# Editing an antibody against a UPF0033 domain

Our target was a UPF0033 domain-containing protein, possibly just one domain of it: MDVKPNYTLDVRGEVCPVPDVETKRKLKTMQSGEVLEVLIDYPLSKERIPQGVKEVGGEVLAIEEIGPSEWRILIKKL

The binder began as this antibody Fv: VH: QVQLQQSGAELMKPGASVKISCKATGYTFTNDYNEWVKQRPGHGLEWIGEINPNIGRKHYNEKFKGKATFTADKSSNTAYMQLSSLTSEDSAVYYCAREVFSGDIQEYYWGQGTSVTVSS VL: DIKMTQSPSSMYASLGERVTITCKASQDIDKQLNWFQQKPGKSPKTLIYRASRLQDGVPSRFSGSGSGQDYSLTISSLEYEDMGIYYCLQQYIYPETFGSGTKLEIK

A model of the two together, with the target as the first chain:
């Protein structure tokens, strides 16, 4: 049973630091319990975003491949 | 102004298939989910499922797996739902809906509905 | 699946009256609840999203509240144009599920 995202942030086509910075910025505006879907295509972001969102109360629920070199990350605001 | 324009009413025979379209206009196509909803005459609303046209991700209500199939054409901002093996139980008005995000504002828009009638 | 129990199924109210419609979810849905209005022959119109946020263009007499499993839609002063069927929808966990609707009539 999948959780539905409240917001989708598309940062495909961006490289560091933009995916990490924009994800944290969006999470700071979200209410506790809301879920953010982040779309990325920069491979390093799969590692950096999970680490970075801990700083702003984010919990990664899933990282899923959605195409060649494209991923979605689901993040719950705690 | 955001508008969802659905294809016209369909009169179908049992066992046939029908494909309903939902074209979005009035905004740039984004990473939103296109929802499909069924309403039988005199009944409430029933969620069929959704598709994210930008990434092709789909979620079906288990009740409609094998009945409904979603596709989308990003270039035309159009989502589609095909209903297969039609029976009288499929006679309904079918809505598309779309969540549109603008900053912190969420808006939820509905199409005008597509009536499908399955006659014996 | 999350069951949405909507109450009442129908009601009559007078112009200017305060009206409250409720939805109870079978589990916590974390305020991921929308309210819609449907007038006869028309498609639904969104009133409230995320339990309490008014969609742009909706009159301020509409408000939503609730958390956990219990949610309410309130019309502070009923107007003639408010007649119709009201639905709640949870969008927390797939599949999304609607309440059965509340038919509101003016008497």
């Amino acid at each position: 049973m999948d959780v539905k995202p409240n917001y989708t942030l598309d940062v495909r086509g961006e490289v560091c630091p933009v995916p990490d910075v924009e994800t944290k910025r969006k999470l700071k505006t979200m209410q506790s319990g809301e879920v953010l879907e982040v779309l990325i295509d920069y491979p390093l972001s799969k590692e950096r975003i999970p680490q970075g969102v801990k700083e702003v109360g984010g919990e990664v629920l899933a990282i899923e491949e959605i195409g060649p070199s494209e991923w979605r990350i689901l993040i719950k605001k705690l | 102004q955001v508008q969802l324009q659905q294809s016209g009413a369909e009169l179908m025979k049992p066992g046939a298939s029908v494909k309903i379209s939902c074209k979005a206009t009035g905004y740039t196509f984004t990473n939103d989910y296109n929802e499909w909803v069924k309403q039988r005459p005199g009944h409430g609303l029933e969620w069929i499922g959704e598709i994210n046209p930008n990434i092709g991700r789909k979620h079906y209500n288990e009740k409609f797996k094998g009945k409904a199939t979603f596709t989308a054409d990003k270039s035309s901002n159009t989502a589609y739902m095909q209903l297969s093996s039609l029976t009288s139980e499929d006679s309904a008005v079918y809505y598309c809906a779309r969540e549109v995000f603008s900053g912190d504002i969420q808006e939820y828009y509905w199409g005008q509905g597509t009536s499908v009638t399955v006659s014996s | 699946d999350i069951k949405m129990t909507q109450s009442p199924s129908s009601m009559y109210a007078s112009l200017g009256e305060r009206v409250t419609i409720t939805c109870k979810a079978s589990q916590d849905i974390d305020k991921q609840l929308n309210w819609f209005q449907q007038k006869p022959g028309k498609s639904p119109k969104t009133l409230i999203y995320r339990a309490s946020r008014l969609q742009d263009g909706v009159p301020s007499r509409f408000s939503g509240s609730g958390s956990g499993q219990d949610y309410s839609l309130t019309i502070s002063s009923l107007e003639y144009e408010d007649m119709g069927i009201y639905y709640c929808l949870q969008q927390y966990i797939y599949p999304e599920t609607f309440g059965s609707g509340t038919k509101l009539e003016i008497k």

The site took in the target's N-terminal stretch, Met1 to Arg12, and neighbouring strands bearing Glu34, Glu37, Leu39 and Glu64. We number each chain sequentially, using HC and LC for the antibody's heavy and light chains. Every structure and binding outcome here was computed, and nothing was measured. Each round edited the best design so far, the incumbent.

## Round 1: tyrosine in place of HC Gly103

With tyrosine in place of Gly103 in CDR-H3, the binder was predicted to bind less avidly. Neither it nor the starting design could be placed reliably on the target, so contacts offered no explanation.

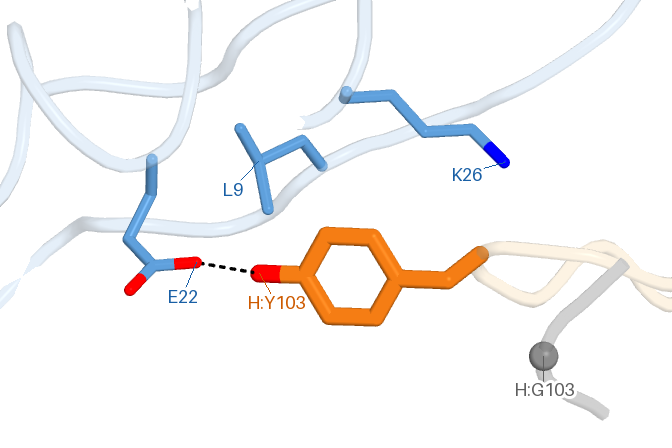
Tyrosine in place of HC Gly103 near target Leu9, Glu22 and Lys26, with the old side chain gray, the new orange and target residues blue. Only one of the repeated predictions is pictured each time, with dashes for its possible hydrogen bonds; the text counts only contacts that most of the models share.

## Round 2: tyrosine in place of LC Arg50

Under tyrosine in place of Arg50 in CDR-L2, predicted binding was worse. A positive charge had gone, but without a trustworthy pose we could not say what it had touched.

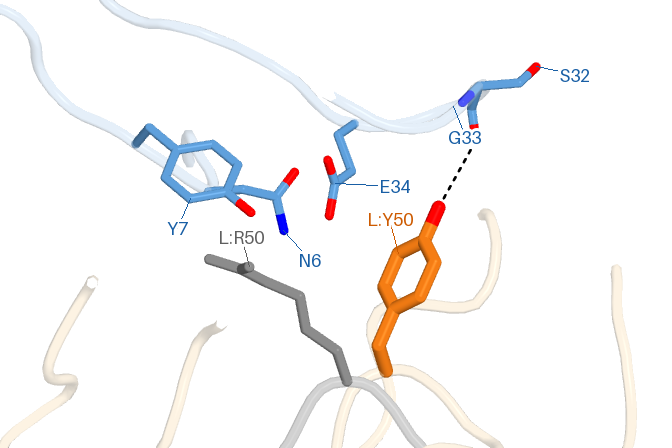
Tyrosine in place of LC Arg50, with target Asn6, Tyr7 and Glu34.

## Round 3: glycine in place of HC Phe101

The variant with glycine in place of Phe101 in CDR-H3 was modelled to bind about as strongly as the incumbent. The glycine found no lasting partner, and we kept the starting design.

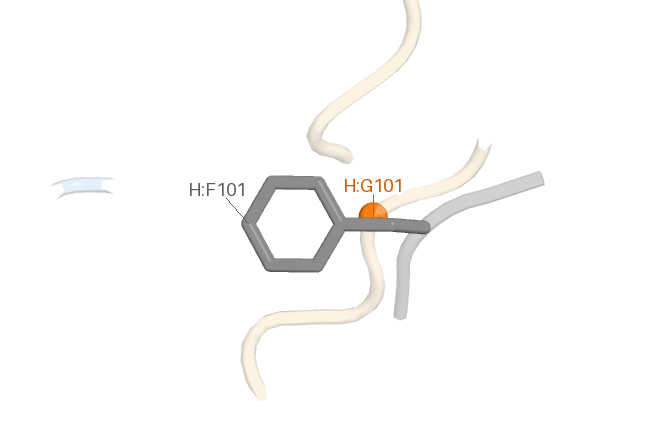
Glycine in place of HC Phe101, the old binder overlaid on the new pose, with no target residue near enough to draw.

## Round 4: valine in place of LC Tyr92

Valine in place of Tyr92 in CDR-L3 appeared inconsequential for predicted binding. The pose stayed uncertain, and the edit was dropped.

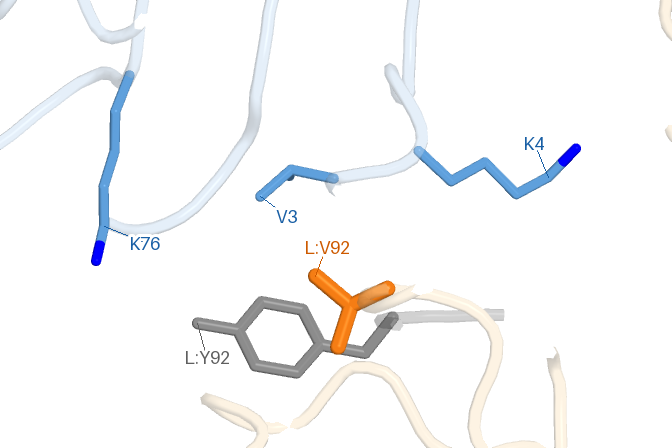
Valine in place of LC Tyr92, with target Val3, Lys4 and Lys76.

## Round 5: asparagine in place of HC Phe101

Asparagine in place of Phe101 was a large predicted upgrade, and gave us a new incumbent. A credible pose emerged, though the asparagine only grazed target Tyr7. Since glycine had not helped, removing the ring was apparently not enough. Perhaps a small polar side chain suited the loop's shape.

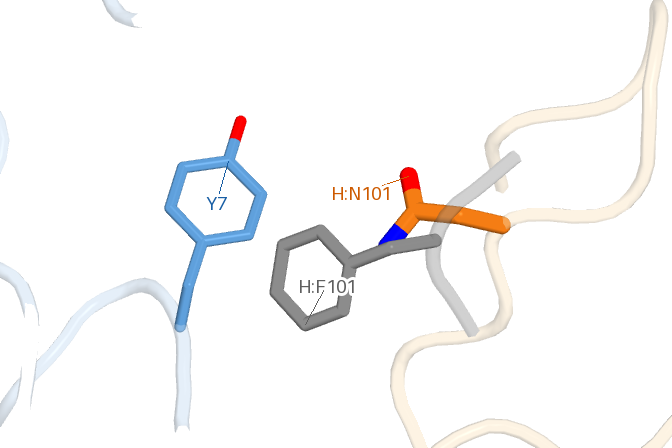
Asparagine in place of HC Phe101 beside target Tyr7, the old binder overlaid on the new pose.

## Round 6: arginine in place of HC Tyr33

With arginine in place of Tyr33 in CDR-H1, the binder was expected to bind less avidly. Tyrosine had hydrogen-bonded to target Glu37. Arginine, despite its complementary charge, bonded to target Thr8 instead, and LC Gln91 lost touch with target Lys4. The rigid ring may have aimed its donor better.

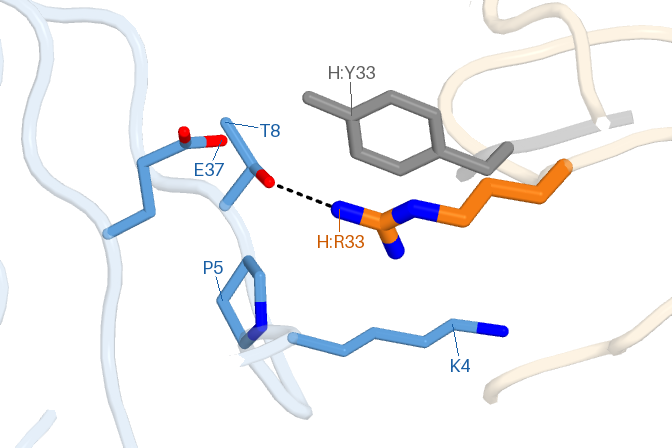
Arginine in place of HC Tyr33, with target Lys4, Thr8 and Glu37.

## Round 7: glutamine in place of LC Arg50

Under glutamine in place of Arg50, computed binding was far worse. The arginine had formed a salt bridge with target Glu34, which a neutral amide cannot do, and the variant had no dependable pose. That charge pair probably helped position the antibody.

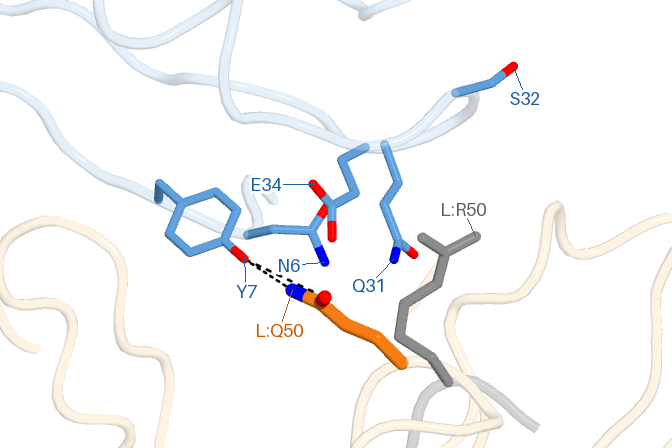
Glutamine in place of LC Arg50, with target Asn6, Tyr7 and Glu34.

## Round 8: threonine in place of HC Asn31

The variant with threonine in place of Asn31 in CDR-H1 was predicted to bind less strongly than the incumbent. Threonine pressed against target Thr8 and Asp10, which asparagine had only brushed. But HC Ile55 left target Asp10, and HC Arg57 traded target Glu37 for Glu64. A snugger local fit may have unsettled its neighbours.

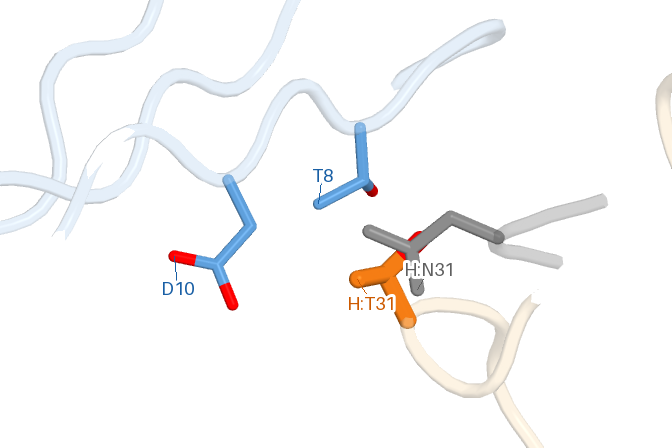
Threonine in place of HC Asn31, with target Thr8 and Asp10.

## Round 9: asparagine in place of LC Arg50, glutamate in place of LC Tyr94

Asparagine in place of Arg50, together with glutamate in place of Tyr94 in CDR-L3, appeared highly detrimental to predicted binding. No reliable pose remained. Arg50 had paired with target Glu34, while Tyr94 had lain along target Asp2, Val3 and Lys4, sharing a backbone hydrogen bond with Asp2. We could not apportion the blame.

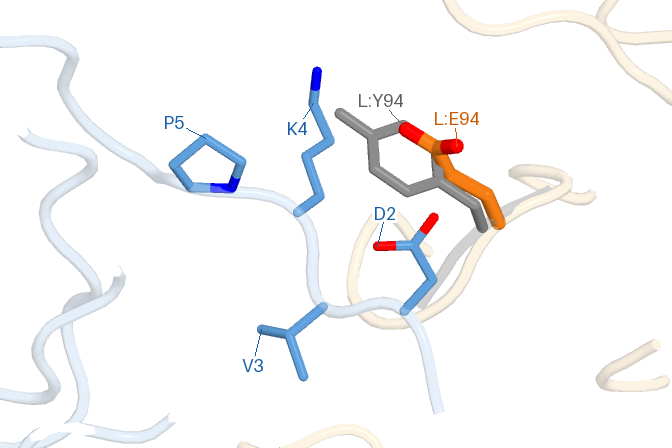
Glutamate in place of LC Tyr94, overlaid on the earlier pose, with target Asp2 through Pro5.

## Round 10: threonine in place of LC Arg53

Threonine in place of Arg53 in CDR-L2 was a predicted downgrade. Arginine had hydrogen-bonded to target Gln31, and threonine, probably too short, held nothing steadily. HC Ile55 also slipped off target Asp10.

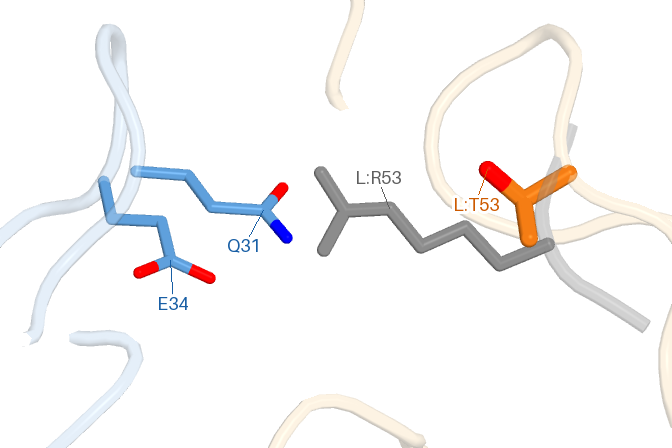
Threonine in place of LC Arg53, with target Gln31 and Glu34.

## Round 11: glutamine in place of LC Arg53

With glutamine in place of Arg53, the binder was again expected to bind less avidly. This longer polar residue also missed target Gln31, and packing at target Asp10 and Lys4 was lost despite new salt bridges elsewhere. Arginine's reach or charge seemed to matter.

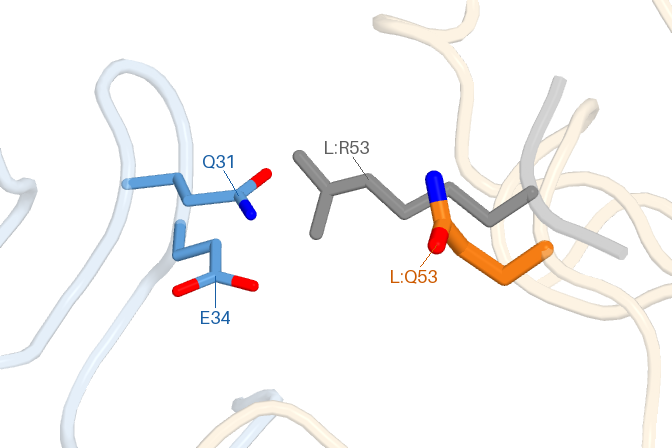
Glutamine in place of LC Arg53, with target Gln31 and Glu34.

## Round 12: arginine in place of LC Tyr92

Under arginine in place of Tyr92, predicted binding was better, and this became the incumbent. Tyrosine had rested on target Val3. Arginine kept the backbone hydrogen bond with target Lys4 and reached the backbone of target Gly33, plausibly because it is a long, flexible donor. HC Gln106 and LC Arg50 also gained hydrogen bonds to target Tyr7.

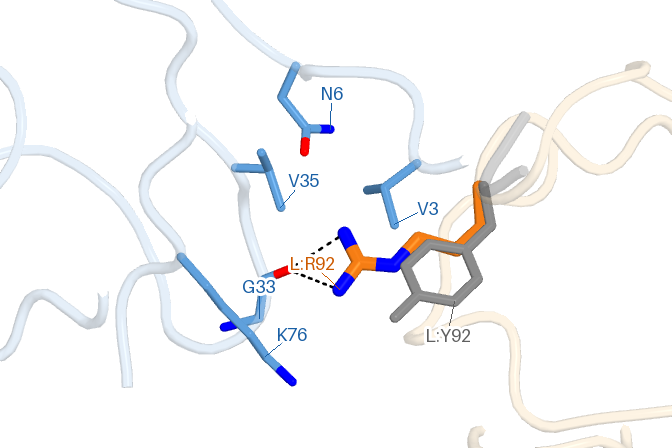
Arginine in place of LC Tyr92, with target Val3, Gly33 and Val35.

## Round 13: tryptophan in place of HC Asn31

The variant with tryptophan in place of Asn31 was modelled to bind less strongly than the incumbent. Asparagine had sat against target Thr8, whereas the bulky ring found no stable contact. HC Tyr33, Ile55 and Asn101 lost their holds on target Glu37, Asp10 and Tyr7 respectively, suggesting that the heavy chain had shifted.

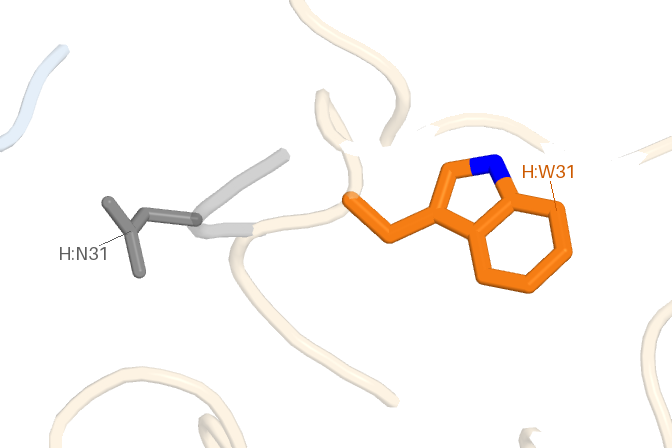
Tryptophan in place of HC Asn31, the old binder overlaid on the new pose, with no target residue near enough to draw.

## Round 14: tyrosine in place of HC Ser102 and LC Ile93

Tyrosine in place of both Ser102 in CDR-H3 and Ile93 in CDR-L3 appeared beneficial to predicted binding, and the pair was carried forward. HC position 102 had no persistent contact before or after. At LC position 93, isoleucine had covered target Val3, and the broader ring covered Met1 too. That hydrophobic contact might have helped, but neither edit was tested alone.

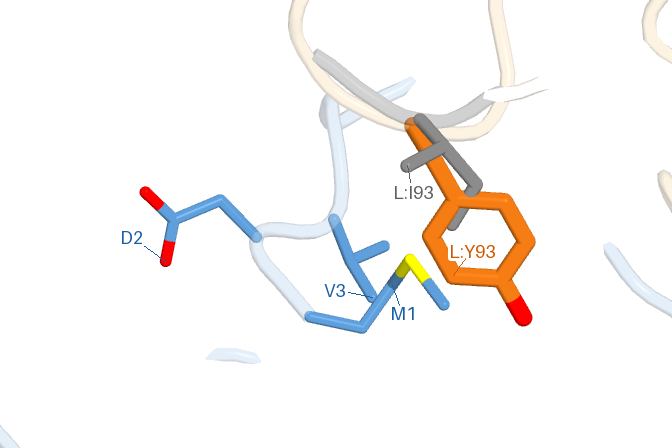
Tyrosine in place of LC Ile93, with target Met1, Asp2 and Val3.

## Round 15: asparagine in place of HC Ile55

Asparagine in place of Ile55 in CDR-H2 was a large predicted downgrade. Isoleucine had nestled against target Asp10 and Leu39. Asparagine merely skimmed them and their neighbours, and HC Arg57 came away from target Arg72. A polar amide was probably a poor partner for the leucine.

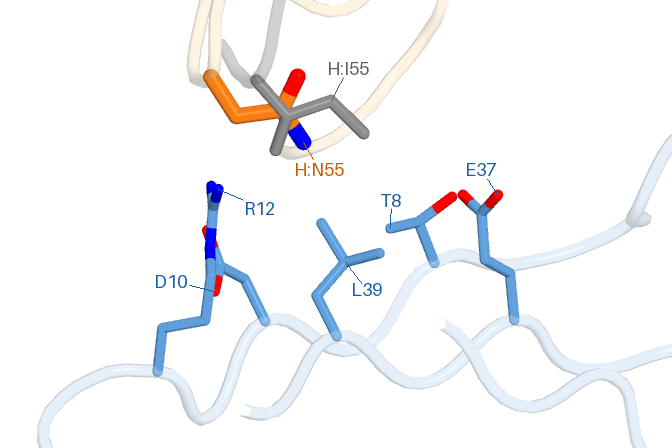
Asparagine in place of HC Ile55, with target Asp10, Arg12 and Leu39.

## Round 16: serine in place of HC Asn31

With serine in place of Asn31, the binder was expected to bind less avidly. Both residues lay against target Thr8, so the contacts left this unexplained.

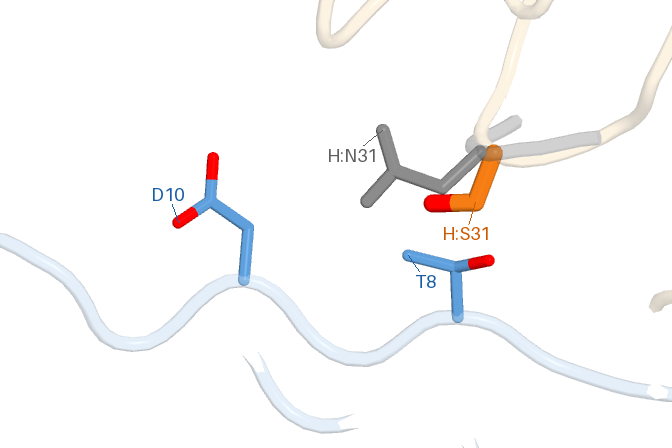
Serine in place of HC Asn31, with target Thr8 and Asp10.

## Round 17: tyrosine in place of HC Glu35

Under tyrosine in place of Glu35 in CDR-H1, computed binding was worse. The glutamate's salt bridge with target Lys4 vanished, as did that of HC Glu99, and tyrosine made no lasting contact. A bulky neutral ring likely disrupted the acidic pocket around the lysine.

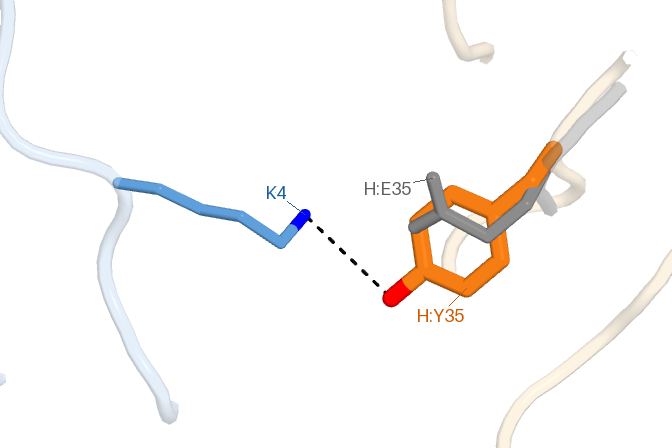
Tyrosine in place of HC Glu35, with target Lys4.

## Round 18: arginine in place of HC Tyr33, threonine in place of HC Ile55

The variant with arginine in place of Tyr33 and threonine in place of Ile55 was predicted to bind less strongly than the incumbent, which stayed. Arginine bonded to target Thr8 and the Pro5 backbone rather than Glu37. Threonine preserved the packing against target Asp10 and Leu39 and added a backbone hydrogen bond to Arg12, but HC Gln106 let go of target Tyr7. The result echoed round 6, though it did not separate these edits.

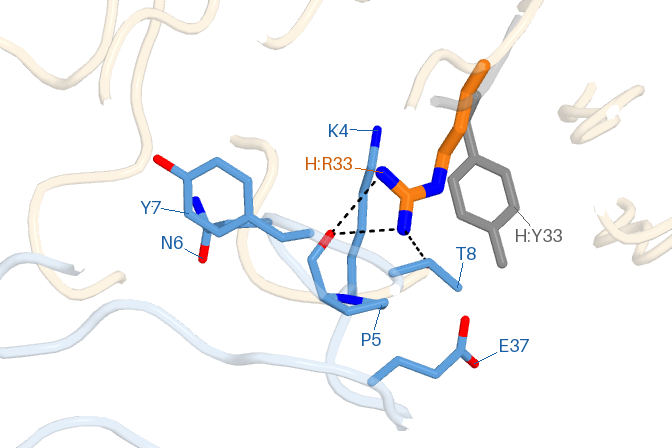
Arginine in place of HC Tyr33, with target Pro5, Thr8 and Glu37.

## What this target wants

The best design came from round 14, carrying HC Asn101, HC Tyr102, LC Arg92 and LC Tyr93. It had a confidently modelled interface and far better predicted binding than the start: VH: QVQLQQSGAELMKPGASVKISCKATGYTFTNDYNEWVKQRPGHGLEWIGEINPNIGRKHYNEKFKGKATFTADKSSNTAYMQLSSLTSEDSAVYYCAREVNYGDIQEYYWGQGTSVTVSS VL: DIKMTQSPSSMYASLGERVTITCKASQDIDKQLNWFQQKPGKSPKTLIYRASRLQDGVPSRFSGSGSGQDYSLTISSLEYEDMGIYYCLQQRYYPETFGSGTKLEIK

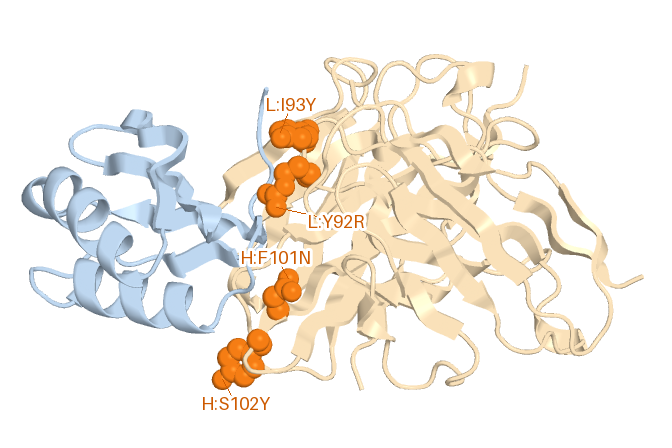
The final complex, with the target pale blue, the binder pale orange and the changed side chains as orange spheres.

The predictions favored an acidic pocket for target Lys4, built from HC Glu35, Glu50 and Glu99 and LC Glu96. Around it they favored complementary charges: LC Arg50 for target Glu34, HC Arg57 for target Glu37 and Glu64, and LC Asp30 for target Lys76, although several of these binder positions were never varied.

Along the target's N-terminus, the preferred design laid the rings of LC Tyr93 and Tyr94, with LC Arg92 donating a hydrogen bond to the target Gly33 backbone. It met target Tyr7 with the amides of HC Asn101 and Gln106, target Glu37 with the hydroxyl of HC Tyr33, and target Leu39 with the branched, nonpolar HC Ile55.

The predictions disfavored replacing LC Arg50, LC Arg53 or HC Asn31, filling the lysine pocket with a ring, and putting arginine at HC position 33 or an amide at HC position 55. New local contacts often failed to pay when established ones were lost elsewhere.